# Reshaping a nanobody on the loops of a blue copper domain

The binder covered a largely nonpolar patch of loops, rich in valine, proline, leucine and methionine, on a blue (type 1) copper domain-containing protein from Betaproteobacteria. It was a nanobody (VHH) of 119 residues, numbered here sequentially rather than by an antibody scheme. All structures and effects on binding were computed, and none was tested experimentally.

Target sequence: MQFKPAALTVKRGDRVVWVNRDVVPHNATADKAFASPAIAPGASWATTVSKPGQHAYVCTLHPMMKATLAVK

Starting nanobody: QVKLEESGGGLVQAGRSLRLSCAASEHLDSFDYVGWFRQAPGKERESVAVIYSESDKKSYADSVKGRFTISRDNAKKTLYLQMNSLKPEDTAVYYCAAMSLYRGEQDSWGQGTQVTVSS

Predicted starting complex, target first:
Amino acid sequence: MQFKPAALTVKRGDRVVWVNRDVVPHNATADKAFASPAIAPGASWATTVSKPGQHAYVCTLHPMMKATLAVK
Amino acid sequence: QVKLEESGGGLVQAGRSLRLSCAASEHLDSFDYVGWFRQAPGKERESVAVIYSESDKKSYADSVKGRFTISRDNAKKTLYLQMNSLKPEDTAVYYCAAMSLYRGEQDSWGQGTQVTVSS
């Protein structure tokens, strides 16, 4: 139960895809930046990132899961 | 909040078997899913096996498929993990959990039981 990679750097306008390869649902939630729905096992969710900066995000279903998305 | 207590851990040789039990203070089918998770030293906690309450679907991490079997006895409020063909890589603290699909703060975790597999 972790985000891989735990830190990712992308450019504004990039499409970022979260793929759930676990056996439980997860989400990716960054306060004021993006919030996925629950991503079922084997499913994926994508968003276009437009706001530059460092965005800490978590799985709200498993708050121990944390990562950072850096948008340049 | 449900109380969960794991038992059955220990030190075993590779290739041997262990059976873990988890006693719950409430009926297990009142949660969205229940399961076994593990954490090895210096690693993140990982899912091992889960049972979804509505569908009775059982799902296993790839690393344990064919070796581990999750089961439950709802009358005894007990969740089990049969662990066969144990490997040193299975060495971890094993946690029982009763979980929500939608709200992580409603999840309950046991204290954990140590499983150590020697080569």

In the starting model, the binder's Y33, V50, Y52, S59 and L101 gathered around the target's V23, V24 and P25, with Y33 also reaching target H62. Framework residues F37, E44, R45, S47 and W109 met target M1, Q2, D22 and V24. Much of CDR3 only skirted target T60 to H62.

Each trial changed the incumbent, the best design up to that point, and was compared with it. Substitutions always refer to the binder.

## The CDRs around target V23 to P25

In trial 1, Y33D/Y102D/G104K was predicted to make the binder looser than the incumbent. Y33, in CDR1, had rested against target V24 and P25 and hydrogen-bonded to H62, while CDR3 residues Y102 and G104 only grazed the region of target L61. The variant could not be placed reliably. Exchanging a ring for a short, charged aspartate plausibly left nonpolar surface uncovered, though all three substitutions added charge and any could have contributed.

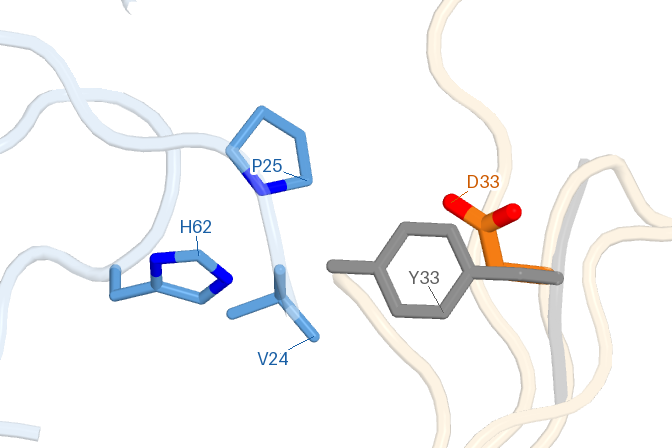
Y33D near target V24, P25 and H62, overlaid on the incumbent's pose, with the old side chain gray, the new one orange and target residues blue. These views use one predicted model apiece and draw its polar contacts as dashes; the text follows the consensus of the predictions, so the two can differ.

Trial 2 tested V50W/L101N/Y102L, which the modeling placed below the incumbent. V50 in CDR2 had touched target V23, and L101 in CDR3 had touched P25, whereas Y102 was marginal. No dependable pose emerged. Tryptophan may have been too large for the valine's space, and asparagine is a poor substitute for leucine against a proline ring.

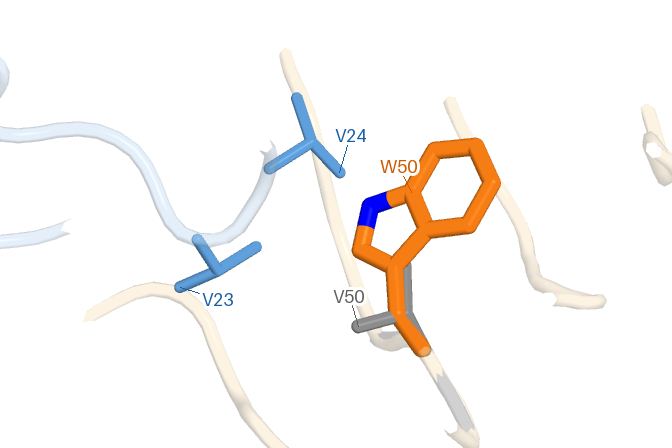
V50W beside target V23 and V24, overlaid on the incumbent's pose.

With Y33W/Y52F/G104F in trial 3, the predicted interaction lost strength, and the binder's position became uncertain. Y52 in CDR2 had hydrogen-bonded to the backbone of target V23, which a phenylalanine side chain cannot do. Tryptophan also changed the ring size and polar geometry at 33, so staying aromatic may not have been enough. The added bulk at 104 was another possible cause.

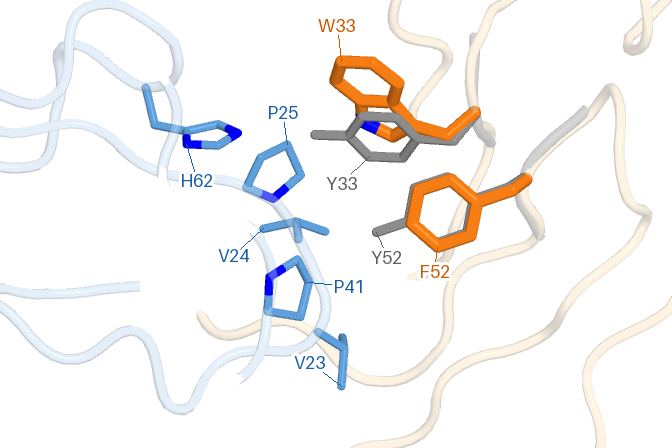
Y52F and Y33W near target V23, V24, P25 and H62, overlaid on the incumbent's pose.

Trial 4 introduced S59D/G104L, which likely loosened binding, according to the model. S59 in CDR2 had lain against target V23, and G104 had brushed T60 and L61. With no trustworthy pose to inspect, the cause stayed open: aspartate brought charge next to a valine, while leucine removed the backbone freedom of glycine.

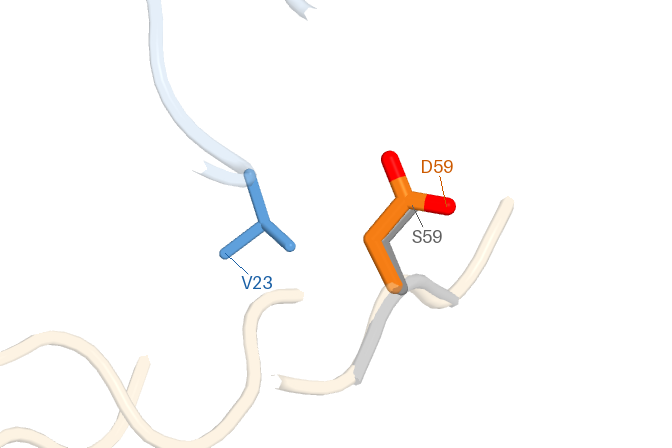
S59D beside target V23, overlaid on the incumbent's pose.

## CDR2 and CDR3, between target V23 and L61

The calculations put M99Y/Y102V, both in CDR3, about level with the incumbent in trial 5. M99 had scarcely reached target H62, whereas Y99 settled against L61, and V102 gave up the tyrosine's faint touch on L61. Binder V50 gained contact with target V24 and binder Q106 with target P63, but binder L101 left P25. Gains and losses apparently canceled, and the starting design remained the incumbent.

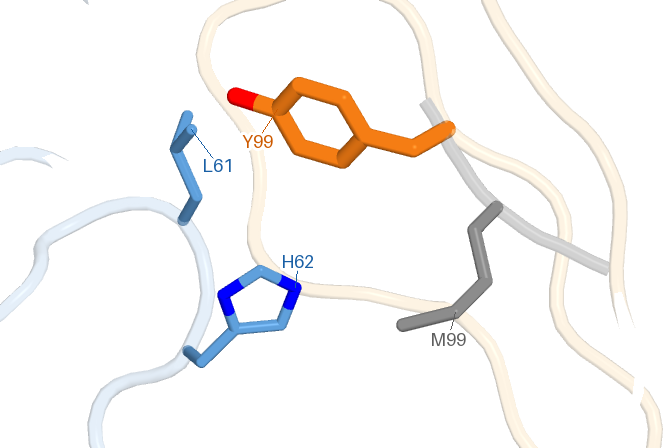
M99Y beside target L61 and H62.

In trial 6, the interaction made by V50N/M99D was computed to weaken. V50 had covered part of target V23, and M99 had sat at the edge of H62. The variant had no well-defined placement. Both substitutions put polar groups near greasy surface, where shedding water is costly without a new hydrogen-bond partner.

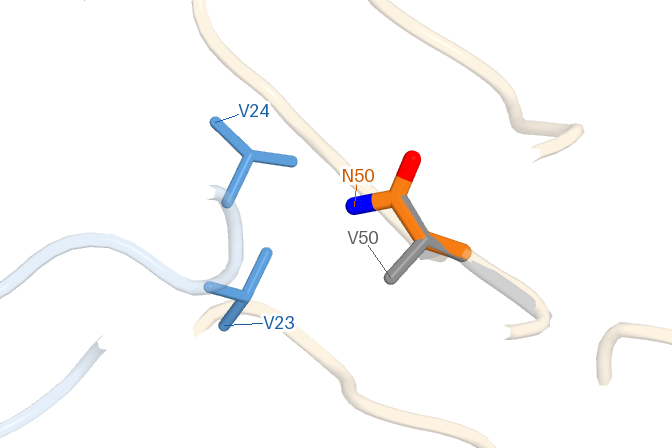
V50N near target V23 and V24, overlaid on the incumbent's pose.

S59F/R103V, in trial 7, was expected to give a looser binder. The small S59 already reached target V23, so a phenyl ring may have crowded it. R103 in CDR3 had only glanced off target L61, and valine removed its charge and reach. The model found no convincing arrangement in which to separate these effects.

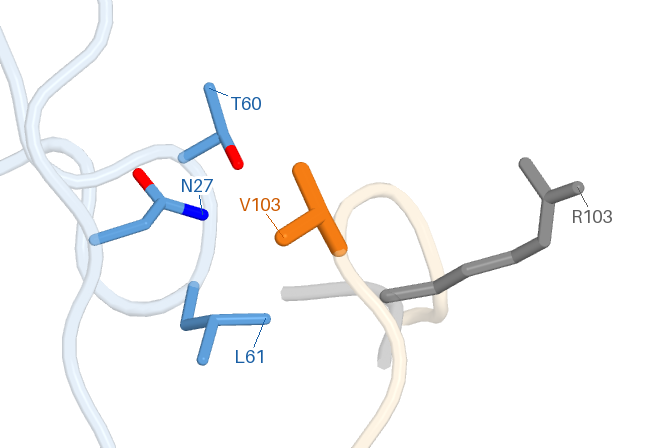
R103V near target N27, T60 and L61, overlaid on the incumbent's pose.

For trial 8, V50L/G104M/D107Y fell below the incumbent in the predictions. Leucine enlarged the residue against target V23, while methionine and tyrosine enlarged CDR3 residues that had lightly touched the T60 to H62 stretch. The complex could not be modeled with confidence. Nonpolar bulk helps only where there is room, and room may have been lacking.

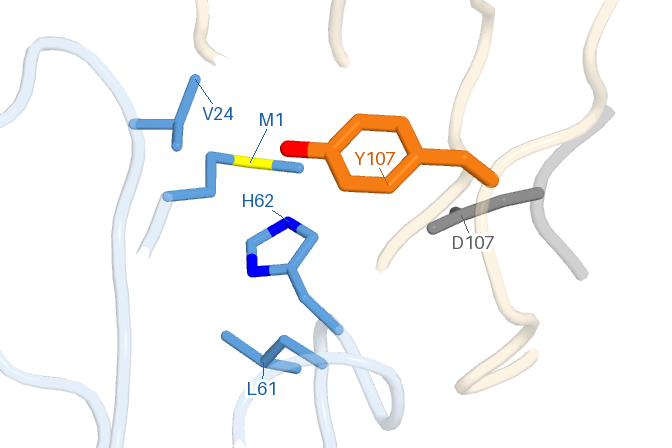
D107Y near target M1, V24, L61 and H62, overlaid on the incumbent's pose.

Trial 9 combined Y33D/D107Y, and the modeled interaction lost strength, again without a reliable pose. Both binder positions had bordered target H62, Y33 through a hydrogen bond and D107 only loosely. Moving the ring from one position to the other evidently did not make up for its removal from target V24 and P25, though neither substitution was tested alone.

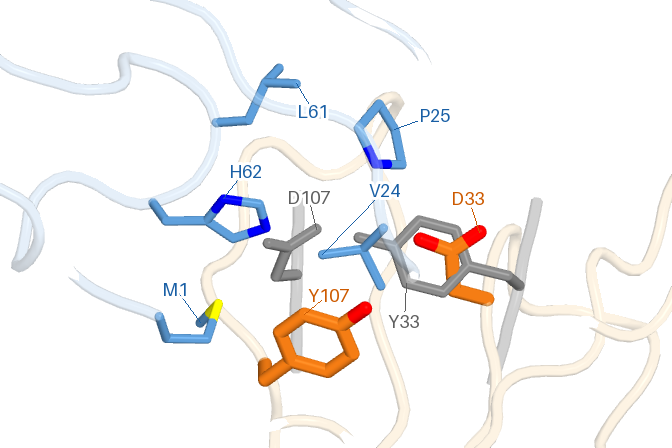
Y33D and D107Y near target V24, P25, L61 and H62.

## CDR3 along target T60 to P63

In trial 10, Y102S/E105A/Q106P was predicted to make the binder far tighter. E105 and Q106 had made no lasting contact, but P106 now lay against target P63 and A105 brushed T60 and L61. S102 lost the tyrosine's slight contact with L61. Elsewhere, binder D107 formed a backbone-to-backbone hydrogen bond with target L61, binder M99 closed onto that leucine, and binder R45 leaned on target M1.

Proline restricts the backbone and may have held CDR3 in a shape suited to this target loop, although the credit belonged to the three substitutions together. All were carried forward in the new incumbent.

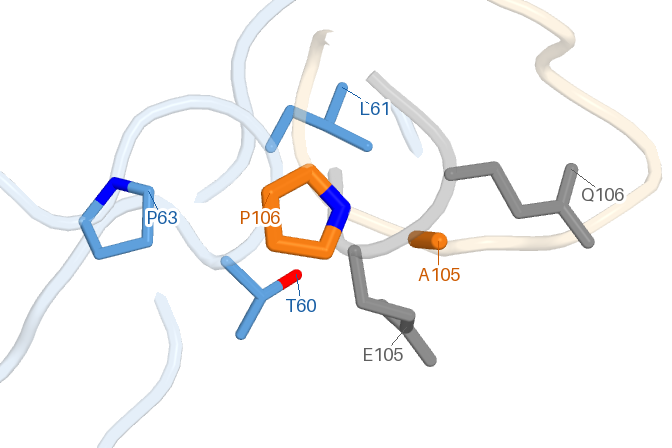
Q106P and E105A near target T60, L61 and P63, with the old binder overlaid on the new pose.

Trial 11 tested D107A alone, and the calculations placed it above the incumbent. Aspartate had pressed against target H62 and hydrogen-bonded to it. Alanine surrendered these contacts but kept the backbone bond to L61, while binder V50 gained contact with target V24. The carboxylate may have cost more to bury and accommodate than its hydrogen bond repaid. D107A was kept.

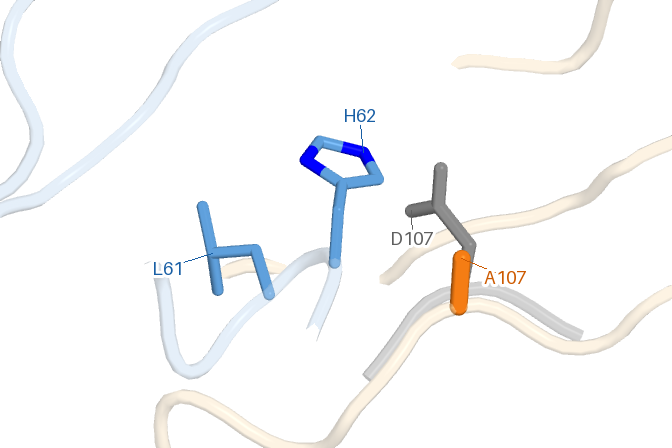
D107A beside target L61 and H62.

The L101W/G104N/A107V variant of trial 12 lost predicted strength against this incumbent. L101 had by now lain against target A38 and L61, whereas tryptophan met P25 instead. V107 preserved the backbone bond to L61 and added contact with H62, and position 104 stayed clear of the target. Losing the leucine's fit or crowding position 107 could explain the decline.

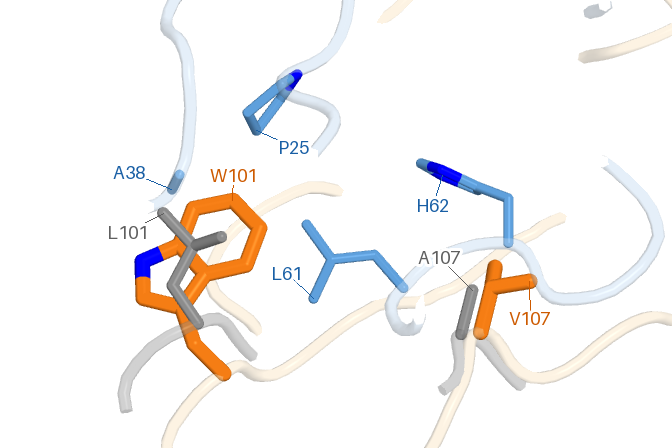
A107V and L101W near target P25, A38, L61 and H62.

## CDR2 against target V23 and V24

Y52K, alone in trial 13, was predicted to loosen binding. The tyrosine had hydrogen-bonded to the backbone of target V23 and rested on P25, but lysine held no persistent contact. Binder Y33 also lost its contact with target V24 and its hydrogen bond to H62. This suggested that Y52 both gripped the target and helped position the other tyrosine.

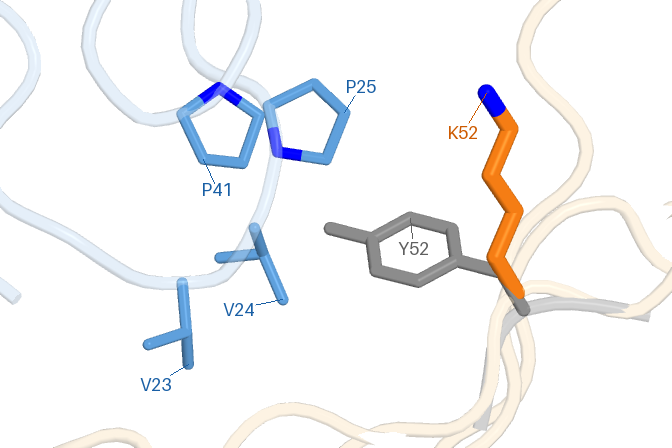
Y52K near target V23, V24, P25 and P41.

In trial 14, V50A came out below the incumbent in the modeling. Valine had fitted against target V23 and V24, which alanine could hardly reach. Removing its methyl groups probably left a gap. Together with the earlier tryptophan, leucine and asparagine variants, this pointed to a nonpolar space of about valine's size.

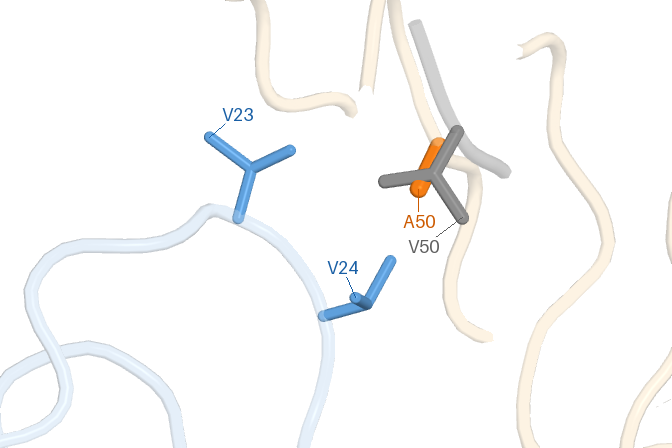
V50A beside target V23 and V24.

## Both sides of the patch, from target L61 to V23

The interaction made by A105I/P106E/A107T in trial 15 was computed to lose strength. I105 grazed target T60 and L61, which alanine had not steadily reached, and E106 still touched P63. T107 kept the backbone bond and added hydrogen bonding to target H62 and the L61 backbone. The contacts alone did not explain the result. Losing proline's rigidity or burying polar groups may have outweighed the additions.

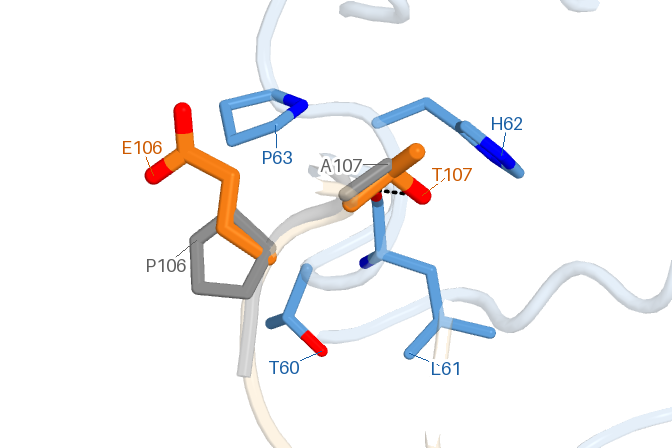
P106E and A107T near target T60, L61, H62 and P63.

Trial 16 introduced E54K/M99L, which was predicted to make the binder tighter. Position 54 in CDR2 stayed off the target with either charge, and leucine at 99 met target L61 as methionine had. The contacts offered no clear explanation. Leucine has less flexibility to lose on binding, but a longer-range effect of the charge reversal was also possible. Both substitutions joined the incumbent.

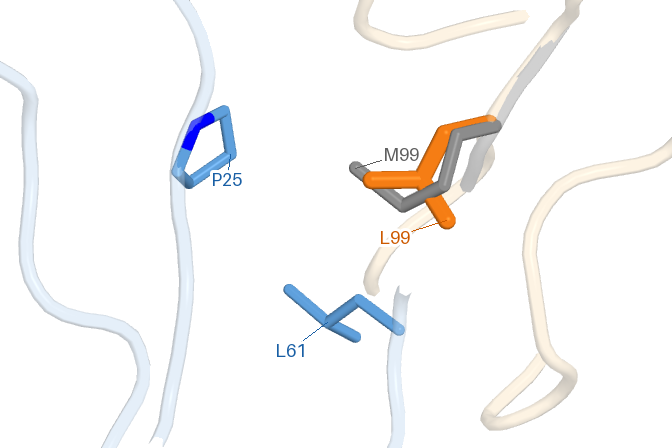
M99L near target P25 and L61.

The predictions ranked Y52K/S59A below the incumbent in trial 17. Lysine only skimmed target V23 and P41, giving up tyrosine's backbone hydrogen bond and its contact with P25. A59 still met V23, as serine had. Since Y52K had already fared poorly alone, it was the likelier cause.

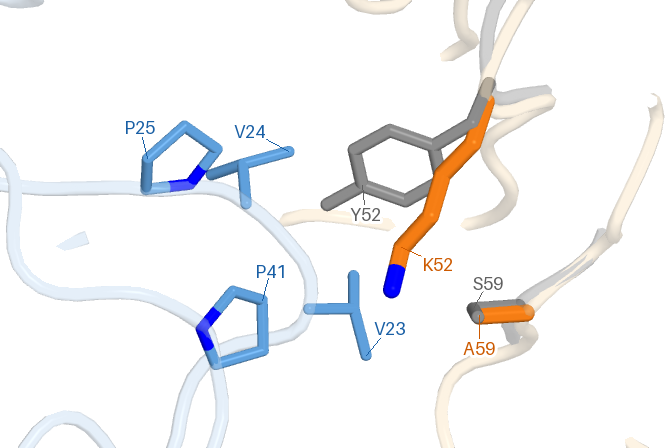
Y52K and S59A near target V23, V24, P25 and P41.

With S59A/R103P/G104R in trial 18, the modeled interaction weakened greatly. A59 retained contact with target V23, P103 newly touched T60, and R104 remained away from the target, as glycine had. However, binder R45 lost its packing against target M1, V50 against V23, and L99 against L61. Inserting proline and removing the adjacent glycine may have reshaped CDR3 enough to shift the whole binder.

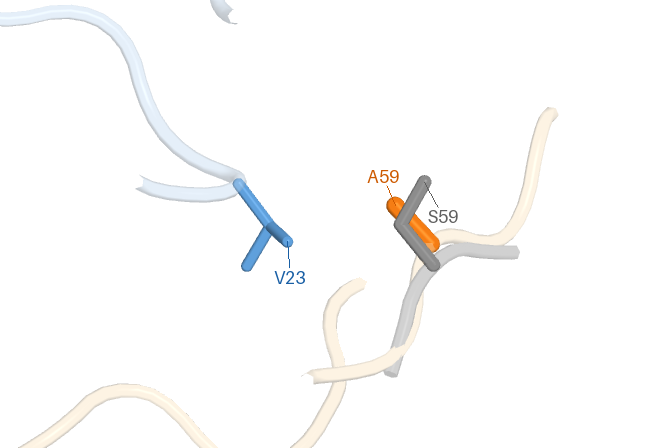
S59A beside target V23.

In trial 19, Y33F/L101T was predicted to make the binder far looser, and no credible pose remained. Phenylalanine kept the ring that had covered target V24 and P25 but lacked the hydroxyl that had bonded to H62. Threonine was shorter and more polar than the leucine that had met target L61. Either loss, or both, could have been responsible.

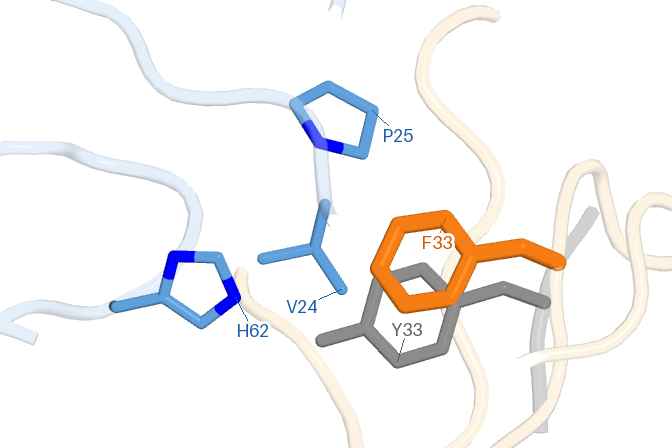
Y33F near target V24, P25 and H62.

## The resulting interface

The best design came from trial 16 and carried E54K/M99L/Y102S/E105A/Q106P/D107A. It had a confidently modeled interface and was predicted to bind far better than the starting nanobody.

Final nanobody: QVKLEESGGGLVQAGRSLRLSCAASEHLDSFDYVGWFRQAPGKERESVAVIYSKSDKKSYADSVKGRFTISRDNAKKTLYLQMNSLKPEDTAVYYCAALSLSRGAPASWGQGTQVTVSS

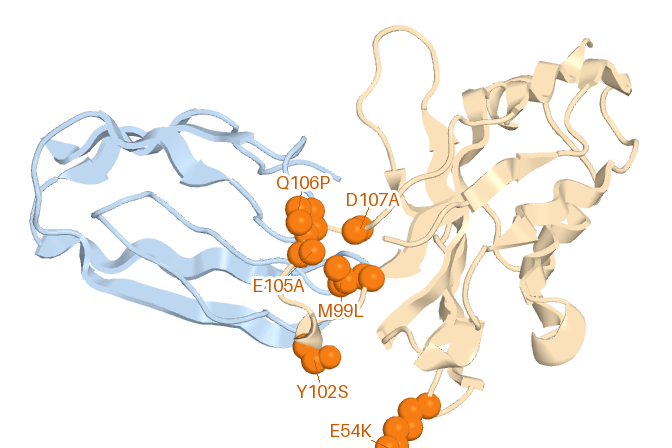
The whole final complex, with the target pale blue, the binder pale orange and side chains that differ from the start shown as orange spheres.

Against target V23 to P25, the predictions favored tyrosine at binder 52, offering both a ring and a hydroxyl, and valine at 50. Single substitutions supported both choices. They also favored tyrosine at 33, reaching target H62, and a small residue at 59, although these positions were only changed alongside others. The untested framework contacts persisted, with binder F37, R45 and W109 around target M1, E44 on Q2 and S47 hydrogen-bonded to D22. In the final model, W109 also reached target M64.

Along target L61 to P63, the predictions favored a close, nonpolar CDR3: leucines at binder 99 and 101 against L61, proline at 106 against P63, and a small alanine at 107 whose backbone bonded to L61. Of these choices, only A107 was established by a single substitution. Every variant that replaced G104 fared worse, though always with other changes present.

The predictions argued against burying charge on this patch, forcing large side chains into snug positions, and trading away the tyrosines at 33 and 52. Extra hydrogen bonds to target H62 from position 107 did not pay, and a close nonpolar fit with backbone pairing appeared to serve this target better.